# Substitutions in a nanobody against the flagellar protein FliT

The target was the flagellar protein FliT from Paenibacillus.

Target sequence: MRSSSLLLEELAGLYKQVLEAPSFDRYEQVSEKMDQLYLDLSEKSFTAADKLTLEQIQNMHEKVIAVIQQEQKEIKNQINTMEMKKNVSNAYSTKASYTNDAFFVDIRN

Starting nanobody, numbered sequentially along the chain: DVQLVESGGGVVQPGGSLRLSCVASGYTSSIFIMGWYRQAPGKEREKVAHISVGGIATYADSAKGRFTISRDESKNTVYLQMNSLRPEDTAAYYCRAIKWSGLPSYWGQGTLVTVSS

Predicted starting complex, target first:
Amino acid sequence: MRSSSLLLEELAGLYKQVLEAPSFDRYEQVSEKMDQLYLDLSEKSFTAADKLTLEQIQNMHEKVIAVIQQEQKEIKNQINTMEMKKNVSNAYSTKASYTNDAFFVDIRN
Amino acid sequence: DVQLVESGGGVVQPGGSLRLSCVASGYTSSIFIMGWYRQAPGKEREKVAHISVGGIATYADSAKGRFTISRDESKNTVYLQMNSLRPEDTAAYYCRAIKWSGLPSYWGQGTLVTVSS
């Protein structure tokens, strides 16, 4: 059973990894572990000692969400352009998965 | 806070399909992860699938290949498409939302799925 402070430091580390070269692909590489950390944290209580790490995570979270939102917008624009051109081969399995996961633009706040 | 309402449960024959819906309302912009859990009588609640803020789905082994989780941002709704249903899929199915800012998480009241001949 891991403490909240250990889980939060791991989570902060994942945010830092994404922000070293911000992109959806970089986020995707860590997303499963990041989600598991949030699942584990949902069962914990935070202490005053966790405050600084939580503030760091909040700041990094906002930056990562902005990257995700911007790239999702760009992908949507590319899909519209490909549909207009008709000669573009169907953006293969990645597009299908990404389109099905759809443009969740309200994550901020 | 966030409120979650599930629907779409029912009684189906083995091999059948159902699509569950979970509508989120309230402060939905804070939601980081949405997921589906289930609890069969006499068993512990178990995760079926979840979908991340980036739209990436993760499945329990029991759901892989048969179930699909998806999200419709325009309706604040998460779906669970369940195909090739088996009697062991019989359970109450619950929607869960986890906020990015930590705790608490939120649960719906559940929708019942029964798979029987």
């Amino acid at each position: 059973m891991r403490s909240s402070s250990l889980l939060l430091e791991e989570l902060a580390g994942l945010y830092k990894q994404v922000l070293e070269a911000p992109s959806f692909d970089r986020y995707e590489q860590v997303s499963e572990k990041m989600d598991q950390l949030y699942l584990d944290l949902s069962e914990k209580s935070f202490t005053a000692a966790d405050k600084l790490t939580l503030e760091q995570i909040q700041n990094m979270h906002e930056k990562v969400i902005a990257v995700i939102q911007q790239e999702q917008k760009e992908i949507k624009n590319q899909i519209n352009t490909m549909e207009m051109k008709k000669n573009v081969s169907n953006a293969y399995s990645t597009k299908a998965s990404y389109t099905n996961d759809a443009f969740f633009v309200d994550i901020r706040n | 806070d966030v409120q979650l309402v599930e629907s779409g449960g029912g009684v189906v024959q083995p091999g059948g399909s159902l699509r569950l819906s979970c509508v989120a309302s309230g402060y939905t912009s804070s939601i980081f992860i949405m997921g589906w859990y289930r609890q069969a009588p006499g068993k512990e609640r178990e995760k079926v699938a979840h979908i991340s803020v980036g739209g990436i789905a993760t499945y329990a082994d029991s759901a892989k290949g048969r179930f699909t989780i998806s999200r419709d941002e325009s309706k604040n709704t998460v779906y669970l498409q369940m195909n090739s249903l088996r009697p062991e899929d019989t359970a109450a199915y619950y929607c869960r939302a986890i906020k990015w800012s930590g705790l608490p998480s939120y649960w719906g009241q559940g929708t019942l799925v029964t798979v029987s001949s």

All structures and changes in binding described here were computed, and none was measured.

## Mutant 1

Changing S to E at position 105, in CDR3, was predicted to be harmful. The serine had only grazed target S42, and the mutant could not be placed with confidence, leaving the cause unclear. The starting design remained the incumbent.

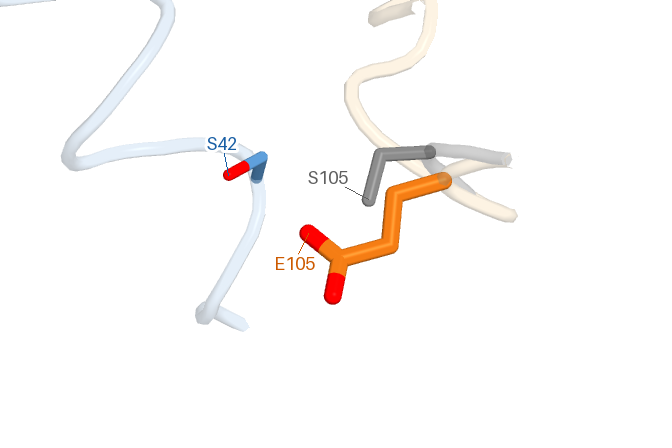
S to E at 105 beside target S42, overlaid on the earlier pose, with the old side chain gray, the new one orange and target residues blue. Each close-up shows one of several predicted models, with close polar atoms joined by dashes; the text goes by what most predictions agree on, which may be fewer bonds.

## Mutant 2

With S to P at position 101, in CDR3, predicted binding was far stronger. The serine had no consistent partner, whereas proline, in a shifted pose, packed against target Y38, L41 and F46. Binder W100 gained target I57 but lost its backbone hydrogen bond to Y38. The nonpolar ring probably suited this hydrophobic patch and may have stiffened the loop. This became the incumbent.

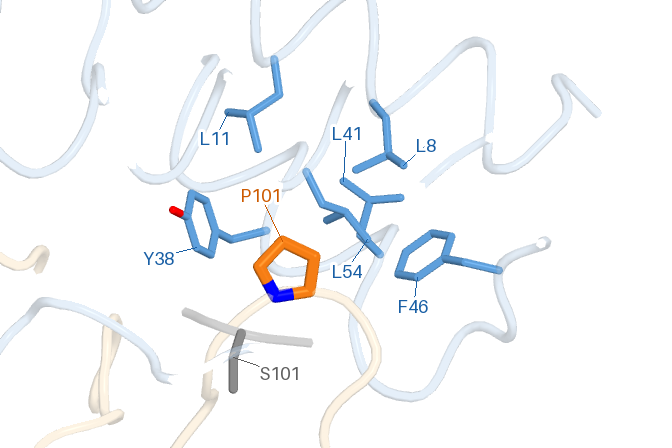
S to P at 101 among target Y38, L41, F46 and L54, with the old binder overlaid on the new pose.

## Mutant 3

The substitution S to G at position 29, in CDR1, was predicted to be helpful and was kept. The pose moved, but neither residue made lasting contact with FliT, so the contacts did not explain the gain.

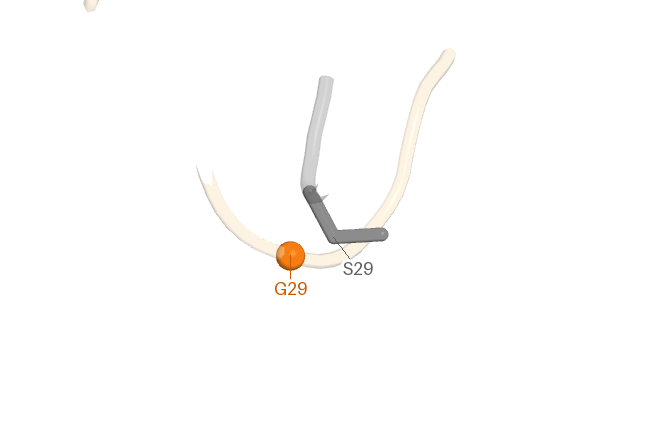
S to G at 29, with the old binder overlaid on the new pose and no target residue near enough to draw.

## Mutant 4

Replacing V with F at position 53, in CDR2, was inferior by the score. Phenylalanine kept valine's contact with target I65 and added I68 and Q69. However, the pose shifted, and backbone hydrogen bonds from binder residues 53 and 54 to target Q72 and Y27, respectively, disappeared. The bulky ring may have displaced the loop.

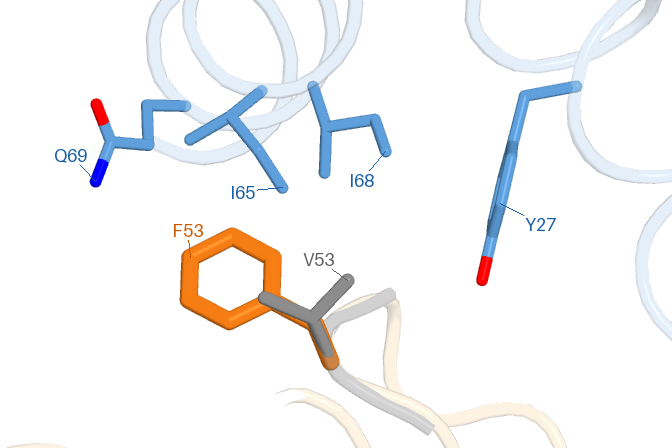
V to F at 53, with target Y27, I65, I68 and Q69.

## Mutant 5

This mutant combined F to N at position 32, in CDR1, with G to R at position 55, in CDR2, and was predicted to bind worse. Phenylalanine had lain against target M34, Y38 and H61; asparagine kept only Y38. Arginine brushed target Q72, where glycine had no regular partner. In the shifted pose, CDR3 gained backbone hydrogen bonds to target L41 and E43, but binder R96 lost its bond to S42. Neither substitution could be blamed individually.

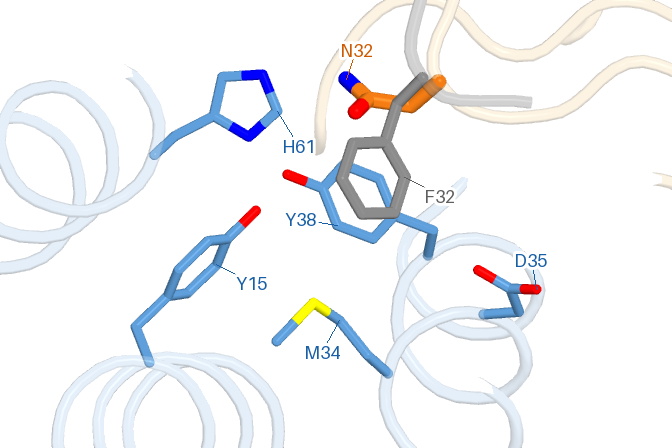
F to N at 32, with target M34, D35, Y38 and H61.

## Mutant 6

Pairing V to I at position 53 with P to S at position 101 made predicted binding far weaker. Isoleucine still met target I65, but CDR2's backbone bonds to target Q72 and Y27 were lost. Serine gave up proline's packing on target Y38 and L41. Given mutant 2, that reversion probably accounted for much of the loss.

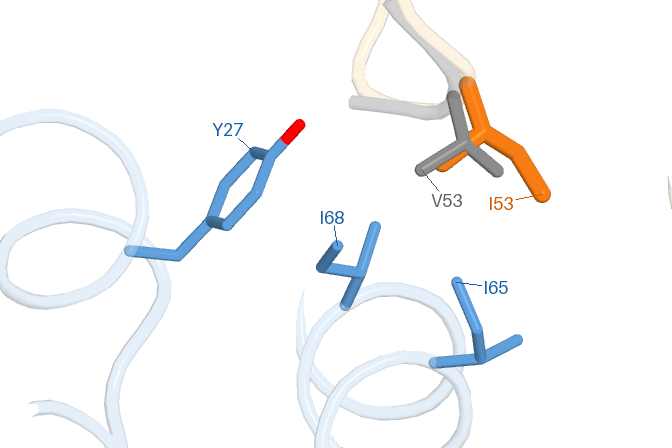
V to I at 53, with target Y27, I65 and I68.

## Mutant 7

Changing F to I at position 32 was predicted to be harmless, and the incumbent stayed. Isoleucine retained target Y38 but not M34 or H61, and binder G54 lost its bond to target Y27. As the pose adjusted, binder W100 and P101 picked up target Y38 and L54, respectively, perhaps compensating.

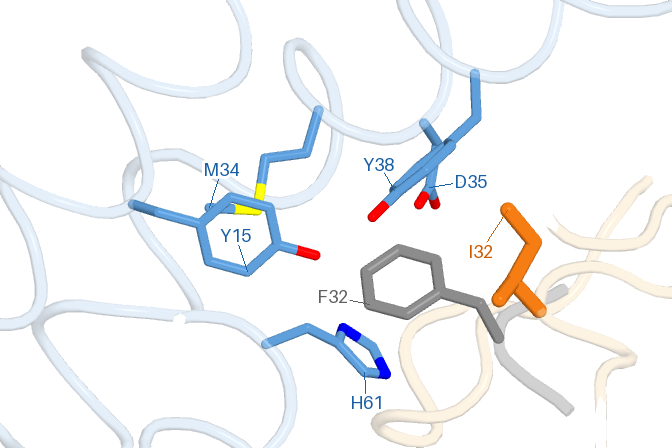
F to I at 32, with target M34, D35, Y38 and H61.

## Mutant 8

Together, F to I at position 32 and S to N at position 52, in CDR2, were superior by the score, giving a new incumbent. Isoleucine again held only target Y38, with the same CDR3 gains. Serine had hydrogen-bonded to target Y27; asparagine kept that bond and also bonded to and packed against target D35. Since I32 alone was neutral, the gain pointed to N52, whose longer amide could apparently bridge both partners.

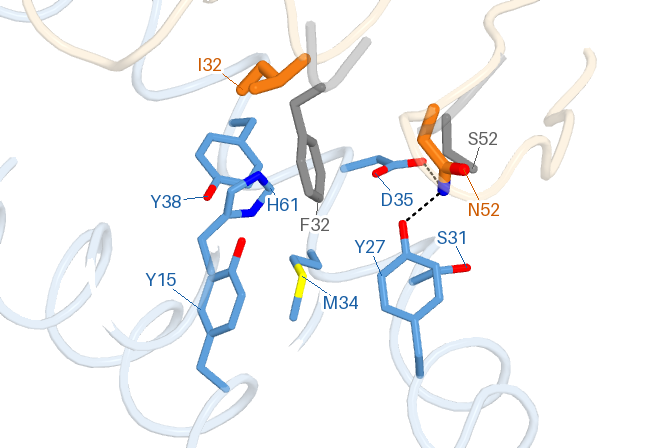
F to I at 32 and S to N at 52, with target Y27, S31, D35 and Y38.

## Mutant 9

Two CDR3 substitutions, P to E at position 101 and G to I at position 102, were jointly predicted to be harmful. Proline had covered target Y38, L41, F46 and L54, while glutamate only skimmed L54. Isoleucine packed on L54 and on F46, which glycine had grazed, but this seemingly could not offset putting a charge by the hydrophobic patch.

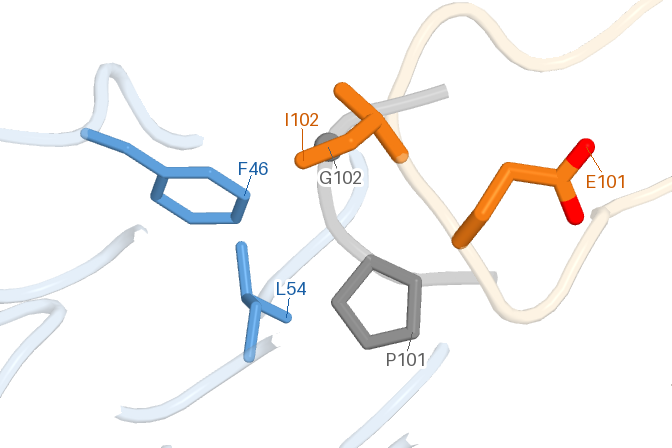
P to E at 101 and G to I at 102 near target F46 and L54, with the old binder overlaid on the new pose.

## Mutant 10

The mutant with I to A at position 33, in CDR1, and N to D at position 52 was predicted to bind far worse. Both original residues had contacted target D35. In a different pose, alanine lay on target F24 and aspartate just reached I75. Repulsion from D35 was a plausible cause, though the lost isoleucine could also have mattered.

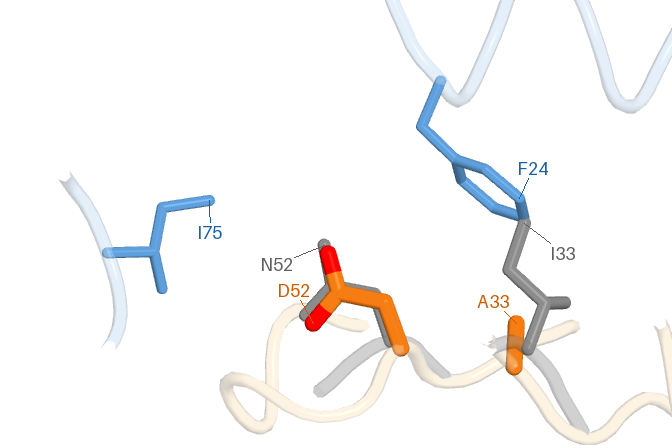
I to A at 33 and N to D at 52 near target F24 and I75, with the old binder overlaid on the new pose.

## Mutant 11

Predicted binding was weaker with I to A at position 98, in CDR3. Isoleucine had rested on target L39 and S42, whereas alanine scarcely reached L39, suggesting that the larger side chain filled useful space.

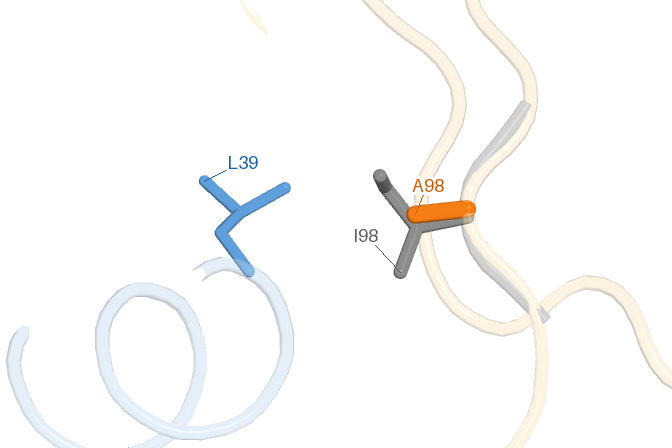
I to A at 98 beside target L39, with the old binder overlaid on the new pose.

## Mutant 12

Combining I to L at position 33 with P to V at position 101 left predicted binding about level, so neither was kept. Leucine held target D35 and added L39. Valine retained target Y38 and traded proline's other partners for L11, while binder W100 lost Y38. Both positions stayed nonpolar, which may explain the tolerance.

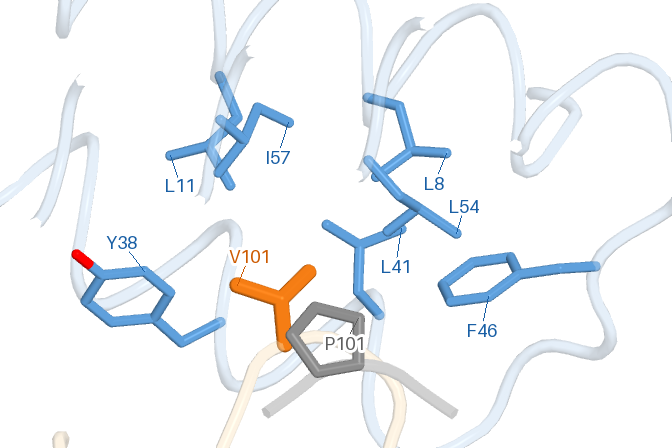
P to V at 101, with target L11, Y38, L41, F46 and L54.

## Mutant 13

The pair G to P at position 54, in CDR2, and R to Q at position 96, in CDR3, was predicted to be harmless but was not adopted. Where glycine had made glancing contacts, proline packed on target Y27, I65 and I68 and formed a backbone bond to Q72, although binder V53 lost I65. Glutamine forfeited arginine's hydrogen bond to target S42 and salt bridge with E43. Gains and losses may have cancelled.

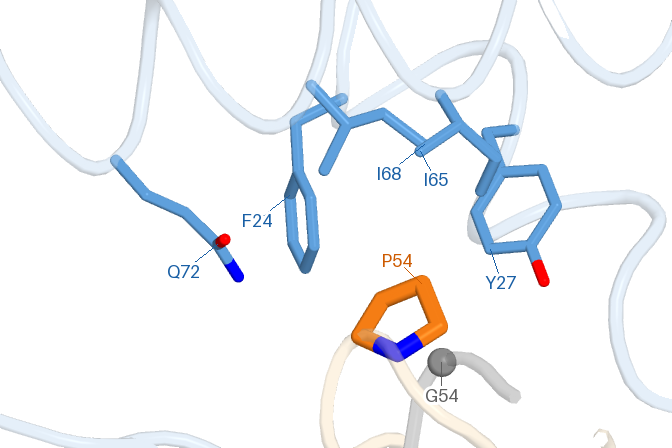
G to P at 54, with target Y27, I65, I68 and Q72.

## Mutant 14

On its own, P to E at position 101 was inferior by the score. Glutamate held none of proline's contacts, although binder I33 and L103 found new packing as the pose shifted. Like serine, it seemed too polar for the patch around target Y38 and L41.

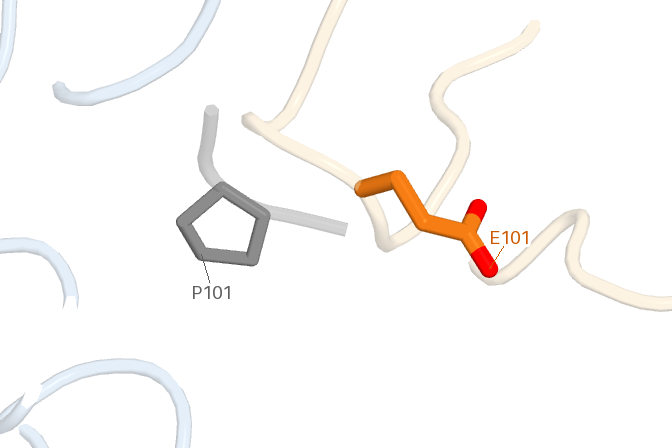
P to E at 101, with the old binder overlaid on the new pose and no target residue within drawing range.

## Mutant 15

With N to Y at position 52 and I to L at position 56, both in CDR2, predicted binding was much weaker. Asparagine had linked target Y27 and D35, and isoleucine had covered F24, Y27 and E28. No reliable pose emerged, so crowding by tyrosine remained a guess.

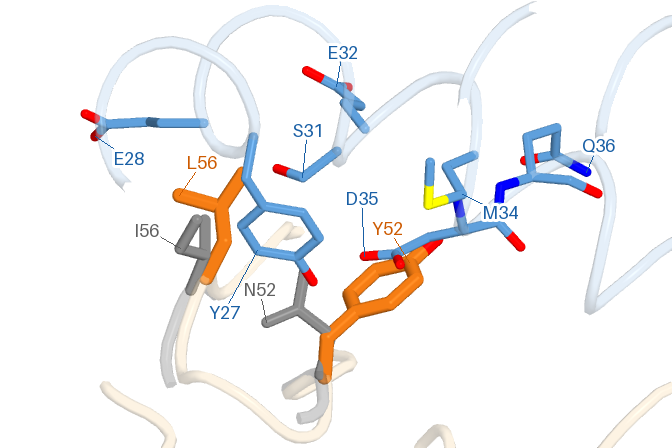
N to Y at 52 and I to L at 56 near target Y27, E28 and D35, overlaid on the earlier pose.

## Mutant 16

The single substitution N to V at position 52 was predicted to be very harmful. The pose was again uncertain, but valine's side chain cannot replace the hydrogen bonds to target Y27 and D35, a likely reason for the loss.

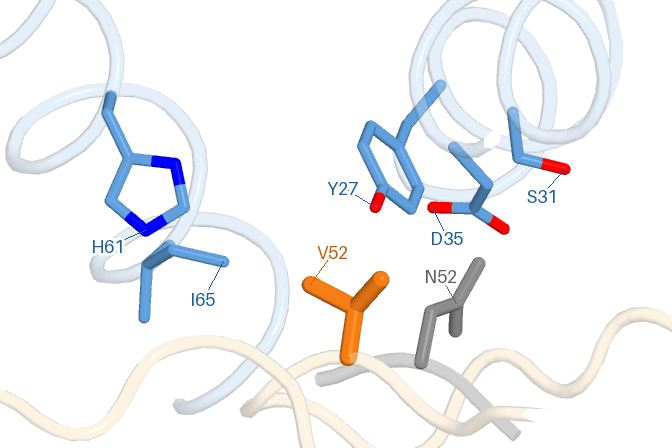
N to V at 52, with target Y27, S31 and D35.

## Mutant 17

Changing V to S at position 53 and I to V at position 56 was neutral by the score, leaving the incumbent in place. Serine loosened the contact with target I65. Valine kept isoleucine's partners and added target S31, to which binder N52 now also hydrogen-bonded, possibly making up the difference.

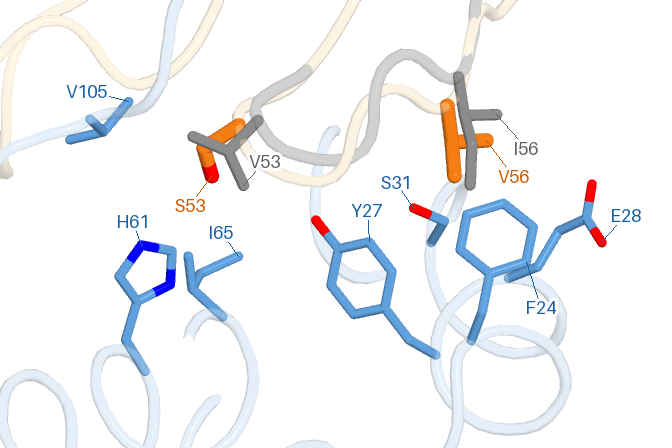
V to S at 53 and I to V at 56, with target F24, Y27, E28, S31 and I65.

## Mutant 18

Alone, V to S at position 53 was predicted to be harmless and was not retained. Serine packed on target I65 as valine had, suggesting that a small side chain sufficed.

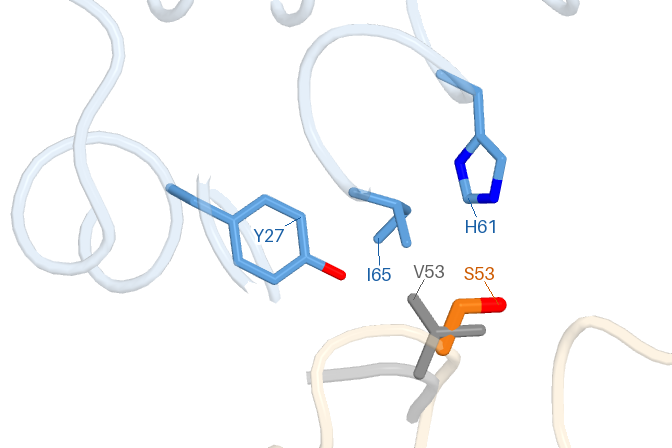
V to S at 53, with target Y27, H61 and I65.

## What FliT favored

Mutant 8 was the best design overall, with a confidently modelled interface and far stronger predicted binding than the start. It carried S to G at 29, F to I at 32, S to N at 52 and S to P at 101.

Final sequence: DVQLVESGGGVVQPGGSLRLSCVASGYTGSIIIMGWYRQAPGKEREKVAHINVGGIATYADSAKGRFTISRDESKNTVYLQMNSLRPEDTAAYYCRAIKWPGLPSYWGQGTLVTVSS

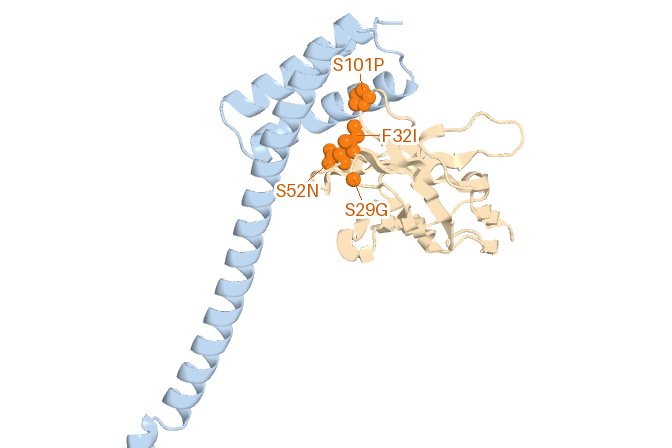
The final complex, with FliT pale blue, the nanobody pale orange and side chains that differ from the start as orange spheres.

The predictions favored nonpolar CDR3 side chains against FliT's helical surface: proline at 101 on target Y38, L41, F46 and L54, and isoleucine rather than alanine at 98 on L39 and S42. Binder W100, never varied, lay against target Y38, I57, Q58 and H61, while R96 paired with S42 and E43.

In CDR2, they favored a neutral hydrogen-bonding side chain at 52, with asparagine bridging target Y27 and D35. Binder H50 and I33 also engaged D35, and an aliphatic residue at 56 covered target F24, Y27 and E28. Valine or serine suited position 53, and position 32 did not need an aromatic ring.

The predictions argued against serine or glutamate at 101, valine at 52, phenylalanine at 53 and glutamate at 105. Aspartate and tyrosine at 52 also looked unfavorable, though each was tried only alongside another substitution.